The starting design was an antibody Fv modelled against an HPr family phosphocarrier protein from Gammaproteobacteria.

Target sequence: MTALSAQVCVRNRLGLHARAAIKLVELVQDYDAQVTLQTDTKSANADSVMAMLMLESAQGETITVSADGPQSALALDAVKALFDAGFDEDTVTSHATT

Starting design: VH: EVQLVQSGAEVKKPGESLKISCKGSGYSFTFSHRGWVRQMPGKGLEWMGYILPFISYTRYSEKFKVQVTISADKSISTAYLQWSSLKASDTAMYYCARIILTRRSKRDDDVWGQGTLVTVSS VL: DIVMTQTPLSLSVTPGQPASISCRSSQSLAQSKGNLYLHWYLQKPGQSPQLLIYEASNRDSGVPDRFSGSGSGTDFTLKISRVEAEDVGVYYCMQVLNAPLTFGQGTKVEIK

A model of the two together, with the target as the first chain:
């Protein structure tokens, strides 16, 4: 029972939308840990697609991820990796450089 | 049902490179991790590390971190274990496996490949 | 790393007799909800390991009820109530609480 946290960045162009949220829900089910996403103003459990959609997190936004439970280290590593990979989606910013 | 089929036995000389494969089939392959387990002749099982093929994220046991490379090609549902320069001490049976971490989801089946025997000798 | 220690390392059993294998972890594998992150595997001669018991006490699908697991915290036991010829092989405990995942040394079970 160890609570761990880390900050991640939303790198994919469409942000934390329904398909990205589903990928996170699928990922966390492999671990015995409660994963929570926290923005400046909102929080959501990573086992709820709807709750995560309500975060309204867009590309470039920083999220604090915490994992609490027996497999929290395994869970946090996997969740960080999913964010770092941009949910395996397009990460080109729509208003970035030319 | 998830199945893991590994590439065939290899006989190599020290200094040669090698890449062995583990092809999976079944539902949700890309989200399930693939572990590699070594069994030296007459010895027990050693977990080497795993990969999440979807995002090519790897976690290594510290013992194996610089000795092998774990990779995947999700388009063909295949994980790999690779050596750049084999040593005689790499002679072993290598299993790929999806080792369950918790049995709270019915989607988490424990599955092992048939093993790939790697023999490294002069 | 969590070290897993099995005893005995070798066991010779008369058919029909019980067998018992112990596994001790260097750290507690128990959790707040009572889950125990310890699995038992059997590797029959010439075969891949197969899961027998997950989370210390739960038989995997298709595993005969002569196999049972128990334990708490750091001390775990696998019991075979009546050993049969098909039970020959090497038994491993494995912790799945933290990376690196680790196995015990194995217990070879043979028929007398």
């Amino acid at each position: 029972m160890t609570a761990l946290s880390a900050q991640v960045c939303v790198r994919n162009r469409l942000g934390l939308h329904a398909r990205a949220a589903i990928k996170l829900v699928e990922l966390v089910q492999d671990y015995d840990a409660q994963v929570t996403l926290q923005t400046d103003t909102k929080s959501a459990n990573a086992d709820s697609v709807m709750a995560m959609l309500m975060l309204e997190s867009a590309q470039g936004e920083t999220i604090t991820v915490s994992a609490d439970g027996p497999q929290s280290a395994l869970a946090l590593d996997a969740v960080k990796a999913l964010f770092d990979a941009g949910f395996d989606e397009d990460t080109v910013t729509s208003h970035a450089t030319t | 049902e998830v199945q893991l089929v590994q590439s065939g036995a290899e006989v190599k000389k020290p200094g040669e490179s090698l890449k062995i494969s583990c092809k999976g089939s079944g539902y949700s392959f890309t989200f399930s991790h693939r572990g590699w387990v070594r069994q030296m002749p007459g010895k027990g099982l050693e977990w080497m590390g795993y990969i999440l093929p979807f995002i090519s994220y790897t976690r290594y046991s510290e013992k194996f971190k610089v000795q092998v490379t774990i990779s995947a090609d999700k388009s063909i549902s295949t994980a790999y274990l690779q050596w750049s320069s084999l040593k005689a001490s790499d002679t072993a049976m290598y299993y790929c496996a999806r080792i369950i971490l918790t049995r709270r989801s019915k989607r988490d089946d424990d599955v092992w490949g048939q093993g790939t025997l790697v023999t490294v000798s002069s | 790393d969590i070290v897993m220690t099995q005893t005995p390392l070798s066991l010779s059993v008369t058919p029909g007799q019980p067998a018992s294998i112990s596994c001790r972890s260097s750290q507690s594998l128990a959790q707040s909800k009572g889950n125990l992150y310890l699995h038992w595997y059997l590797q029959k001669p010439g075969q891949s390991p197969q899961l027998l018991i997950y989370e210390a006490s739960n038989r995997d699908s298709g595993v005969p009820d002569r196999f049972s697991g128990s334990g708490s915290g750091t001390d775990f036991t696998l019991k075979i109530s009546r050993v049969e010829a098909e039970d020959v092989g090497v038994y491993y405990c494995m912790q799945v609480l933290n990376a690196p995942l680790t196995f015990g040394q194995g217990t070879k079970v043979e028929i007398k």

All structures and outcomes here were predicted by computation, and none was checked at the bench. H: and L: mark the binder's heavy and light chains, and unprefixed residues belong to the target. Numbering runs sequentially along each chain.

The Fv sat with CDR-H2 against the target helix carrying A78, A81, L82 and A85, flanked by salt bridges from H:R59 to D77 and from framework residue H:K74 to D88. CDR-H3 lay over the loop around D30 and Y31, while the light chain covered D32, P70 and Q71.

## Mutant 1: H:F31->Y

Predicted affinity for the target after H:F31->Y was about unchanged. This CDR-H1 phenylalanine rested against K23, and tyrosine kept that contact while also reaching E26. Nearby, H:F54 traded K23 for L27. Either ring seemed to suit this helix, and the starting design remained the current lead.

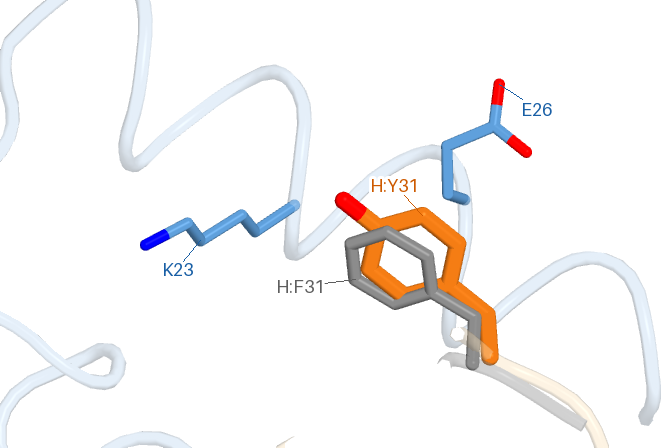
H:F31->Y beside K23 and E26, with the old side chain in gray, the new one in orange and target residues in blue. Only one of the repeated predictions is pictured each time, with dashes for its possible hydrogen bonds; some don't hold up in repeat predictions, and the text doesn't count them.

## Mutant 2: H:I55->P

With H:I55->P, affinity was expected to decrease. The CDR-H2 isoleucine had covered a hydrophobic patch formed by A81, L82 and A85. The mutant could not be placed reliably, so its contacts were unknown, but proline plausibly offered less packing surface and constrained the loop.

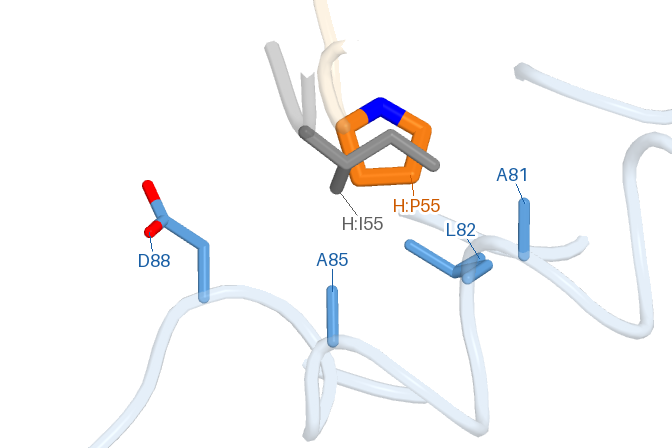
H:I55->P with target residues A81, L82, A85 and D88.

## Mutant 3: L:Q31->K

When the binder took on L:Q31->K, its modelled engagement with the target was impaired. In CDR-L1, the glutamine had hydrogen-bonded to the M1 backbone and leaned on P70. No dependable pose emerged for lysine, which left the cause open, although a flexible, charged side chain may have been a poor partner for the proline ring.

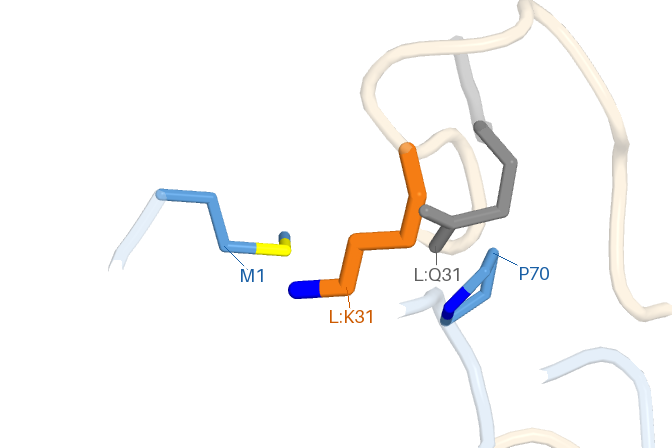
L:Q31->K with target residues M1 and P70.

## Mutant 4: L:Y37->K

Here L:Y37->K was examined, and predicted binding was greatly enhanced by it. The CDR-L1 tyrosine had lain against D32, P70 and Q71, with a hydrogen bond to D32. Lysine kept all three neighbours and formed a salt bridge with D32.

That charge pairing probably outweighed two apparent costs: L:N35 lost its hydrogen bond to D32, and the acidic L:E55 now sat close to the same carboxylate. This mutant became the current lead.

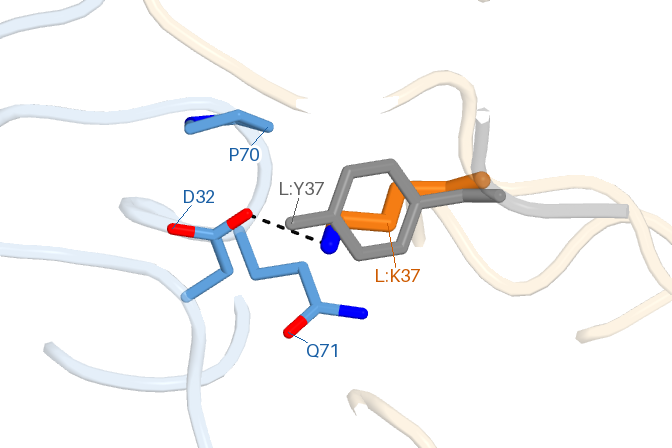
L:Y37->K with target residues D32, P70 and Q71.

## Mutant 5: H:R104->Q

Against the current lead, the H:R104->Q mutant roughly tied on computed affinity. The CDR-H3 arginine had made a second salt bridge to D32. Glutamine stayed against that residue and hydrogen-bonded both to it and to the backbone of target Y31. Neutral polar contacts apparently made up for the charge, and the lead kept arginine.

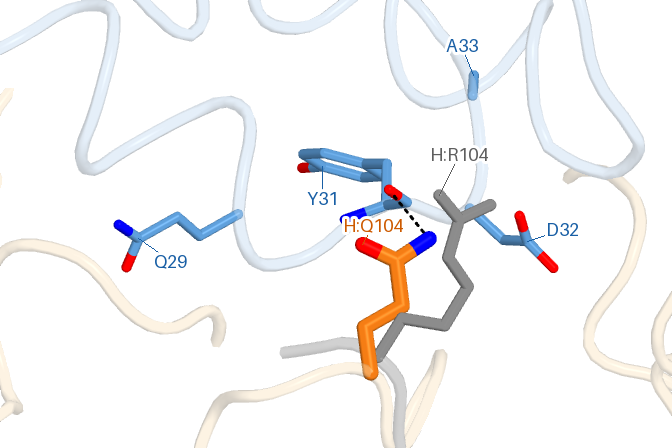
H:R104->Q with target residues Q29, Y31, D32 and A33.

## Mutant 6: L:Q31->Y

L:Q31->Y was evaluated, and this binder was predicted to bind more strongly than the current lead. By this stage the glutamine contacted only P70. Tyrosine spread across M1, D68, G69 and P70, hydrogen-bonding to D68 and the G69 backbone. A broad ring with a polar tip likely suited this mix of proline surface and exposed polar groups. The replacement was carried forward with L:K37.

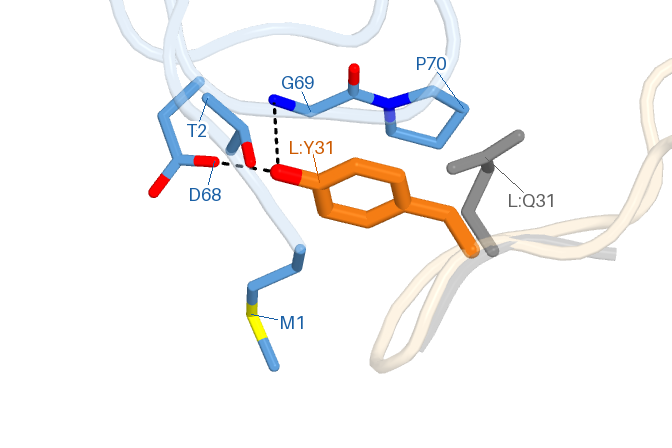
L:Q31->Y with target residues M1, T2, D68, G69 and P70.

## Mutant 7: H:F54->L and L:Y31->S

Modelled affinity after H:F54->L and L:Y31->S was reduced. The CDR-H2 phenylalanine had pressed against L82, whereas leucine only grazed L82 and D88. Serine retained just P70 from the tyrosine's footprint and made neither hydrogen bond. Both smaller side chains gave up contact, so neither could be blamed alone.

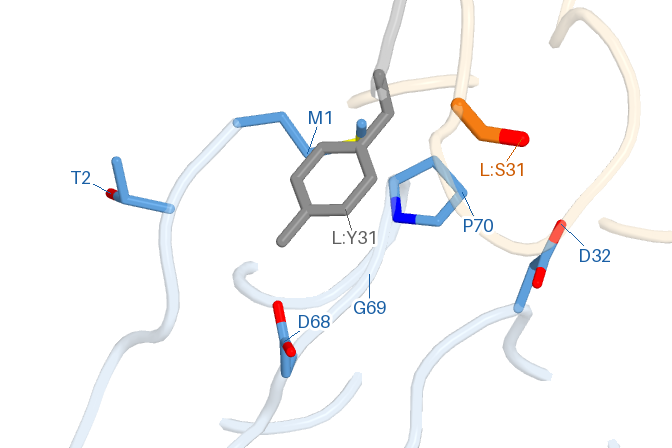
L:Y31->S with target residues M1, T2, D32, D68, G69 and P70.

## Mutant 8: L:G34->Q and L:L97->W

With L:G34->Q and L:L97->W, affinity was expected to stay about level. The CDR-L1 glycine had brushed D32 and P70, and glutamine found no lasting partner. In CDR-L3, tryptophan kept the leucine's contact with P70 and added T2.

Meanwhile, L:Y31 exchanged M1 for T2 and lost both hydrogen bonds. The new packing may have offset that loss, or those bonds may have mattered less than the ring itself. Neither replacement was kept.

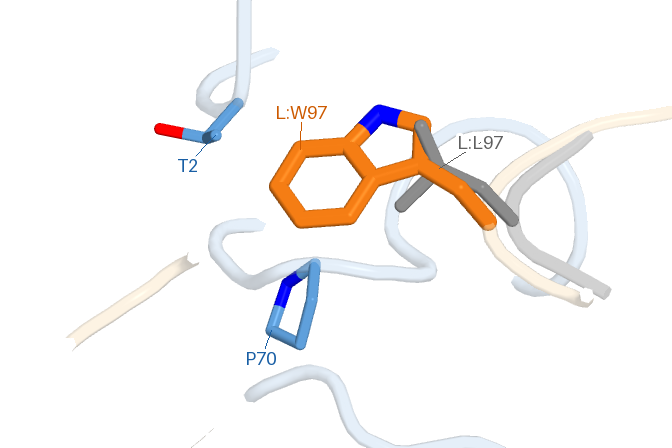
L:L97->W with target residues T2 and P70.

## Mutant 9: L:S32->K

When the binder took on L:S32->K, its predicted engagement was essentially preserved. This CDR-L1 serine had only skimmed M1, while lysine reached D68 to form a salt bridge. An exposed ion pair often barely repays the cost of shedding water and ordering a long side chain, which may have applied here. Serine stayed in the lead.

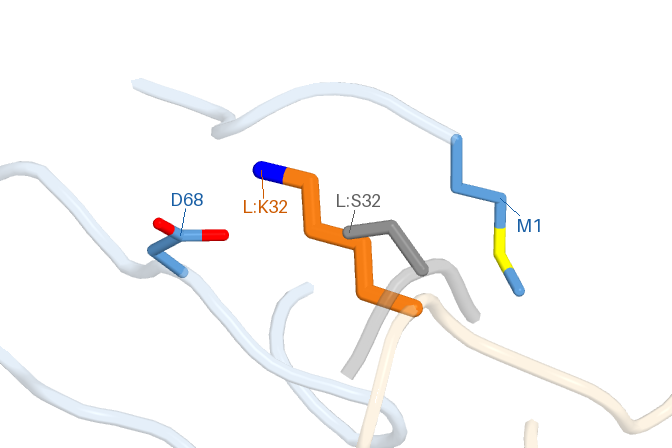
L:S32->K with target residues M1 and D68.

## Mutant 10: H:L101->Q and H:T102->M

Here H:L101->Q and H:T102->M were examined together, and computed binding was sharply diminished. The CDR-H3 leucine had rested on target Y31 while its backbone hydrogen-bonded to Q71. Glutamine engaged Q71 but left the aromatic ring, and methionine kept the threonine's contacts with Y31 and D32.

H:Y50 gained a hydrogen bond to target Y31, but heavy-chain packing against K23, A78 and L82 disappeared. This suggested that the pair had disturbed how the whole heavy chain sat.

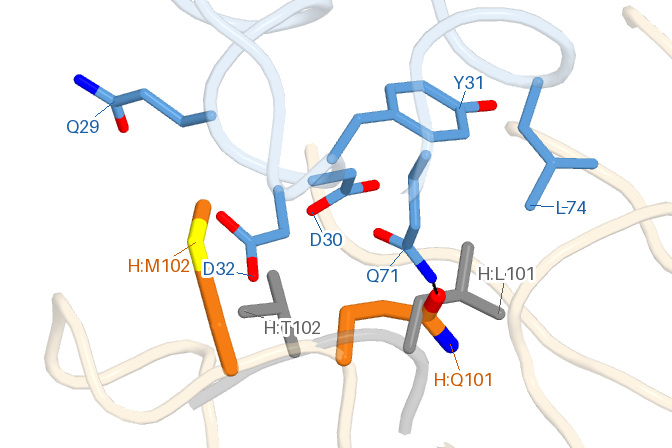
H:L101->Q and H:T102->M with target residues Q29, D30, Y31, D32, Q71 and L74.

## Mutant 11: H:Y57->L and L:Y31->M

Against the current lead, the mutant with H:Y57->L and L:Y31->M lost heavily on predicted affinity. H:Y57 in CDR-H2 had contacted A81, and L:Y31 had covered M1 and D68 through P70. The new complex was too uncertain to read contacts from. Removing aromatic rings from two separate patches was a plausible cause, though their shares could not be separated.

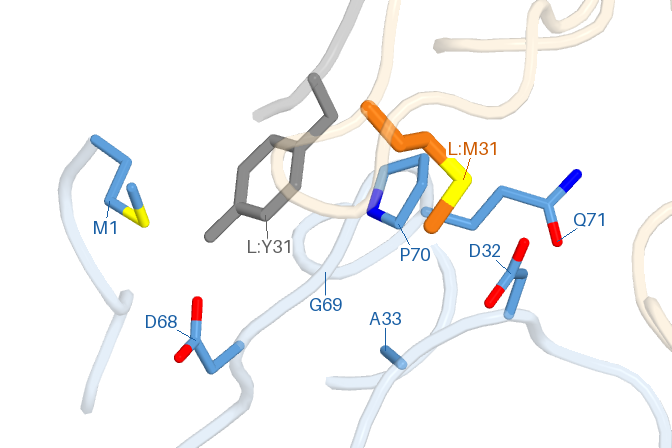
L:Y31->M, with the mutant laid onto the earlier design's pose, beside target residues M1, D32, A33, D68, G69, P70 and Q71.

## Mutant 12: H:L101->Y and H:T102->K

H:L101->Y and H:T102->K were evaluated, and this binder was modelled as binding far more weakly than the current lead. Tyrosine kept the leucine's contacts and added L74. Lysine kept those of threonine, adding D30 and a hydrogen bond to the target Y31 backbone.

Elsewhere, H:L52 left A78 and H:R104 shifted from Y31 and D32 toward Q29. With so much gained locally, the contacts did not readily explain the drop. The larger side chains may have crowded the loop.

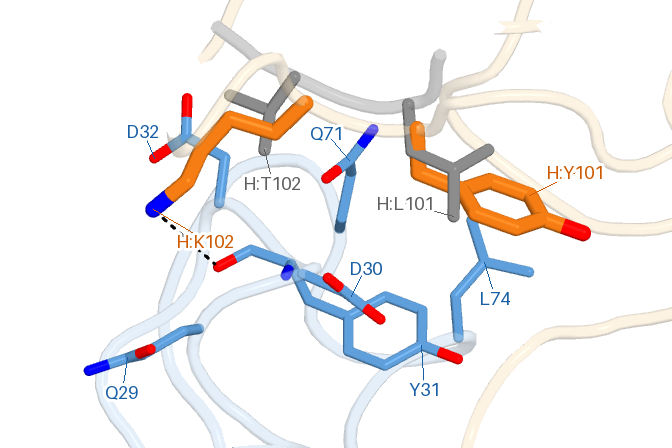
H:T102->K and H:L101->Y with target residues Q29, D30, Y31, D32, Q71 and L74.

## Mutant 13: H:Y57->W and H:S105->F

Predicted affinity after H:Y57->W and H:S105->F was improved. Where tyrosine had met only A81, the larger indole lay along D77, A78 and A81, probably because the small alanines left room for a flat ring. H:L52 gave up A78 at the same time. In CDR-H3, phenylalanine settled against Q29, which serine had scarcely reached.

H:K106 also gained contact with Q29 and a salt bridge to D30, while H:R104 traded hydrogen bonds to the target backbone for a salt bridge to D32. Either replacement could have driven the gain, and both entered the current lead.

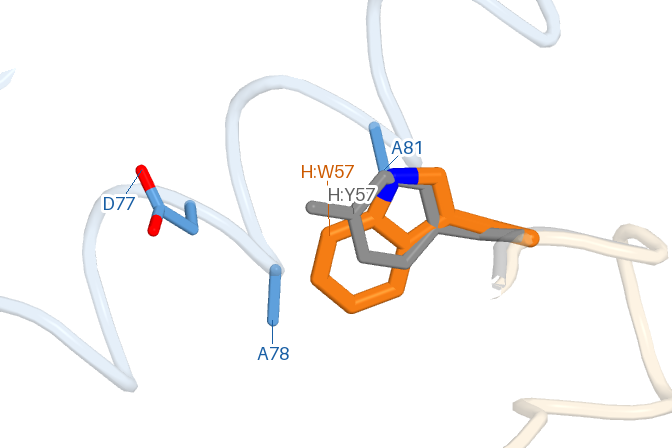
H:Y57->W with target residues D77, A78 and A81.

## Mutant 14: H:Y50->L and H:R104->D

With H:Y50->L and H:R104->D, affinity was expected to fall steeply. The CDR-H2 tyrosine had lightly touched target Y31 and L74, and leucine made no consistent contact. Aspartate lost the arginine's salt bridge to D32 and merely grazed Q29, while the H:K106 bridge to D30 also vanished. Repulsion from this acidic loop was a likely contributor, but an effect of H:Y50->L could not be excluded.

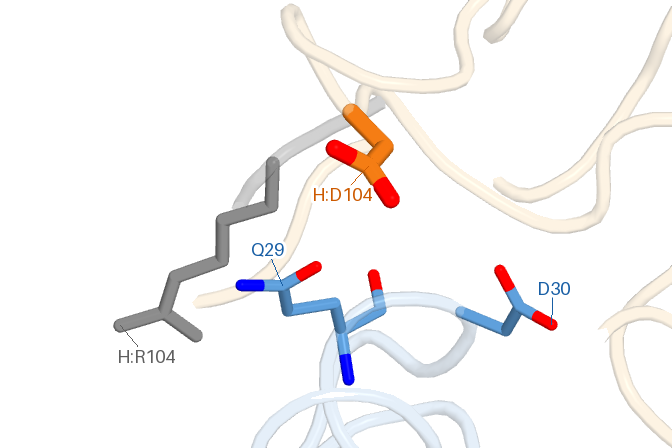
H:R104->D, with the old binder laid onto the new pose, beside target residues Q29 and D30.

## Mutant 15: H:R104->K

When the binder took on H:R104->K, its computed engagement was largely preserved. Lysine kept the salt bridge to D32 without the arginine's packing. Together with the earlier glutamine result, this suggested that a long hydrogen-bond donor was enough here, charged or not. The lead retained arginine.

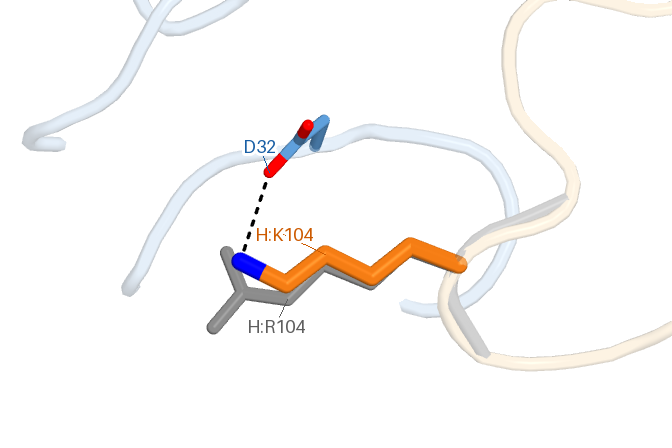
H:R104->K with target residue D32.

## Mutant 16: H:F105->V

Here H:F105->V was examined, and predicted binding was essentially unaffected. Valine sat against Q29 as phenylalanine had, so an aromatic ring appeared unnecessary. That hinted at a role for H:W57 in the earlier gain without isolating it, since both hydrophobic residues might have improved on serine. The lead kept phenylalanine.

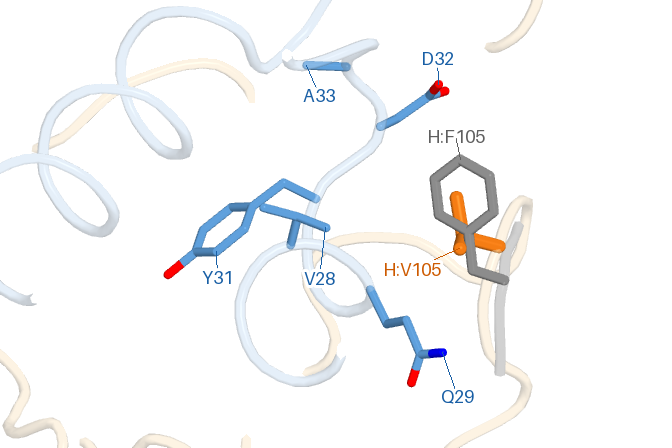
H:F105->V with target residues V28, Q29, Y31, D32 and A33.

## The resulting design

The best design overall was mutant 13, which carried L:Y37->K, L:Q31->Y, H:Y57->W and H:S105->F. Its predicted binding was far better than that of the start, and its interface was modelled with confidence.

Final design: VH: EVQLVQSGAEVKKPGESLKISCKGSGYSFTFSHRGWVRQMPGKGLEWMGYILPFISWTRYSEKFKVQVTISADKSISTAYLQWSSLKASDTAMYYCARIILTRRFKRDDDVWGQGTLVTVSS VL: DIVMTQTPLSLSVTPGQPASISCRSSQSLAYSKGNLKLHWYLQKPGQSPQLLIYEASNRDSGVPDRFSGSGSGTDFTLKISRVEAEDVGVYYCMQVLNAPLTFGQGTKVEIK

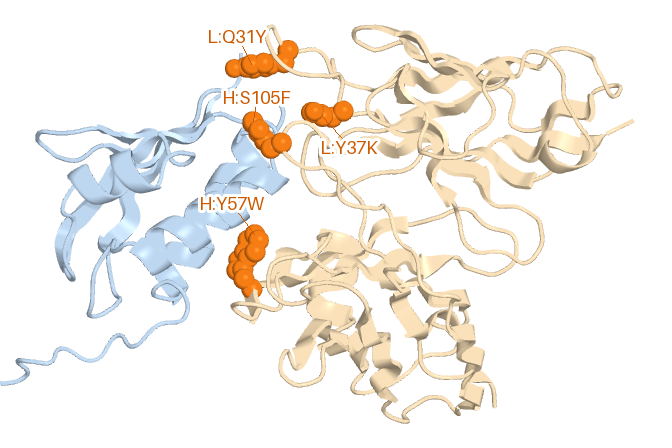
The whole final complex, with the target in pale blue, the binder in pale orange and the side chains that differ from the start as orange spheres.

The predictions favored positive or hydrogen-bond-donating side chains around the target's acidic D30 and D32. L:K37 gave the clearest single gain, and H:R98, H:R104 and H:K106 supplied further salt bridges, although H:104 also accepted lysine or glutamine. An extra charge pair at D68 brought no clear benefit.

On either side of that loop, the models favored broad packing: tyrosine at L:31 over D68 through P70, and H:F54, H:I55 and H:W57 along the alanine-rich helix, bordered by H:R59 and H:K74. In the middle they preferred the modestly sized H:L101 and H:T102 against target Y31, with either phenylalanine or valine at H:105.

They argued against proline at H:55 and lysine at L:31. On the less certain evidence of paired replacements, they also disfavored an acid at H:104, rebuilding H:101 and H:102 with longer or bulkier side chains, and trading the interface's aromatic rings at H:54, H:57 and L:31 for smaller groups.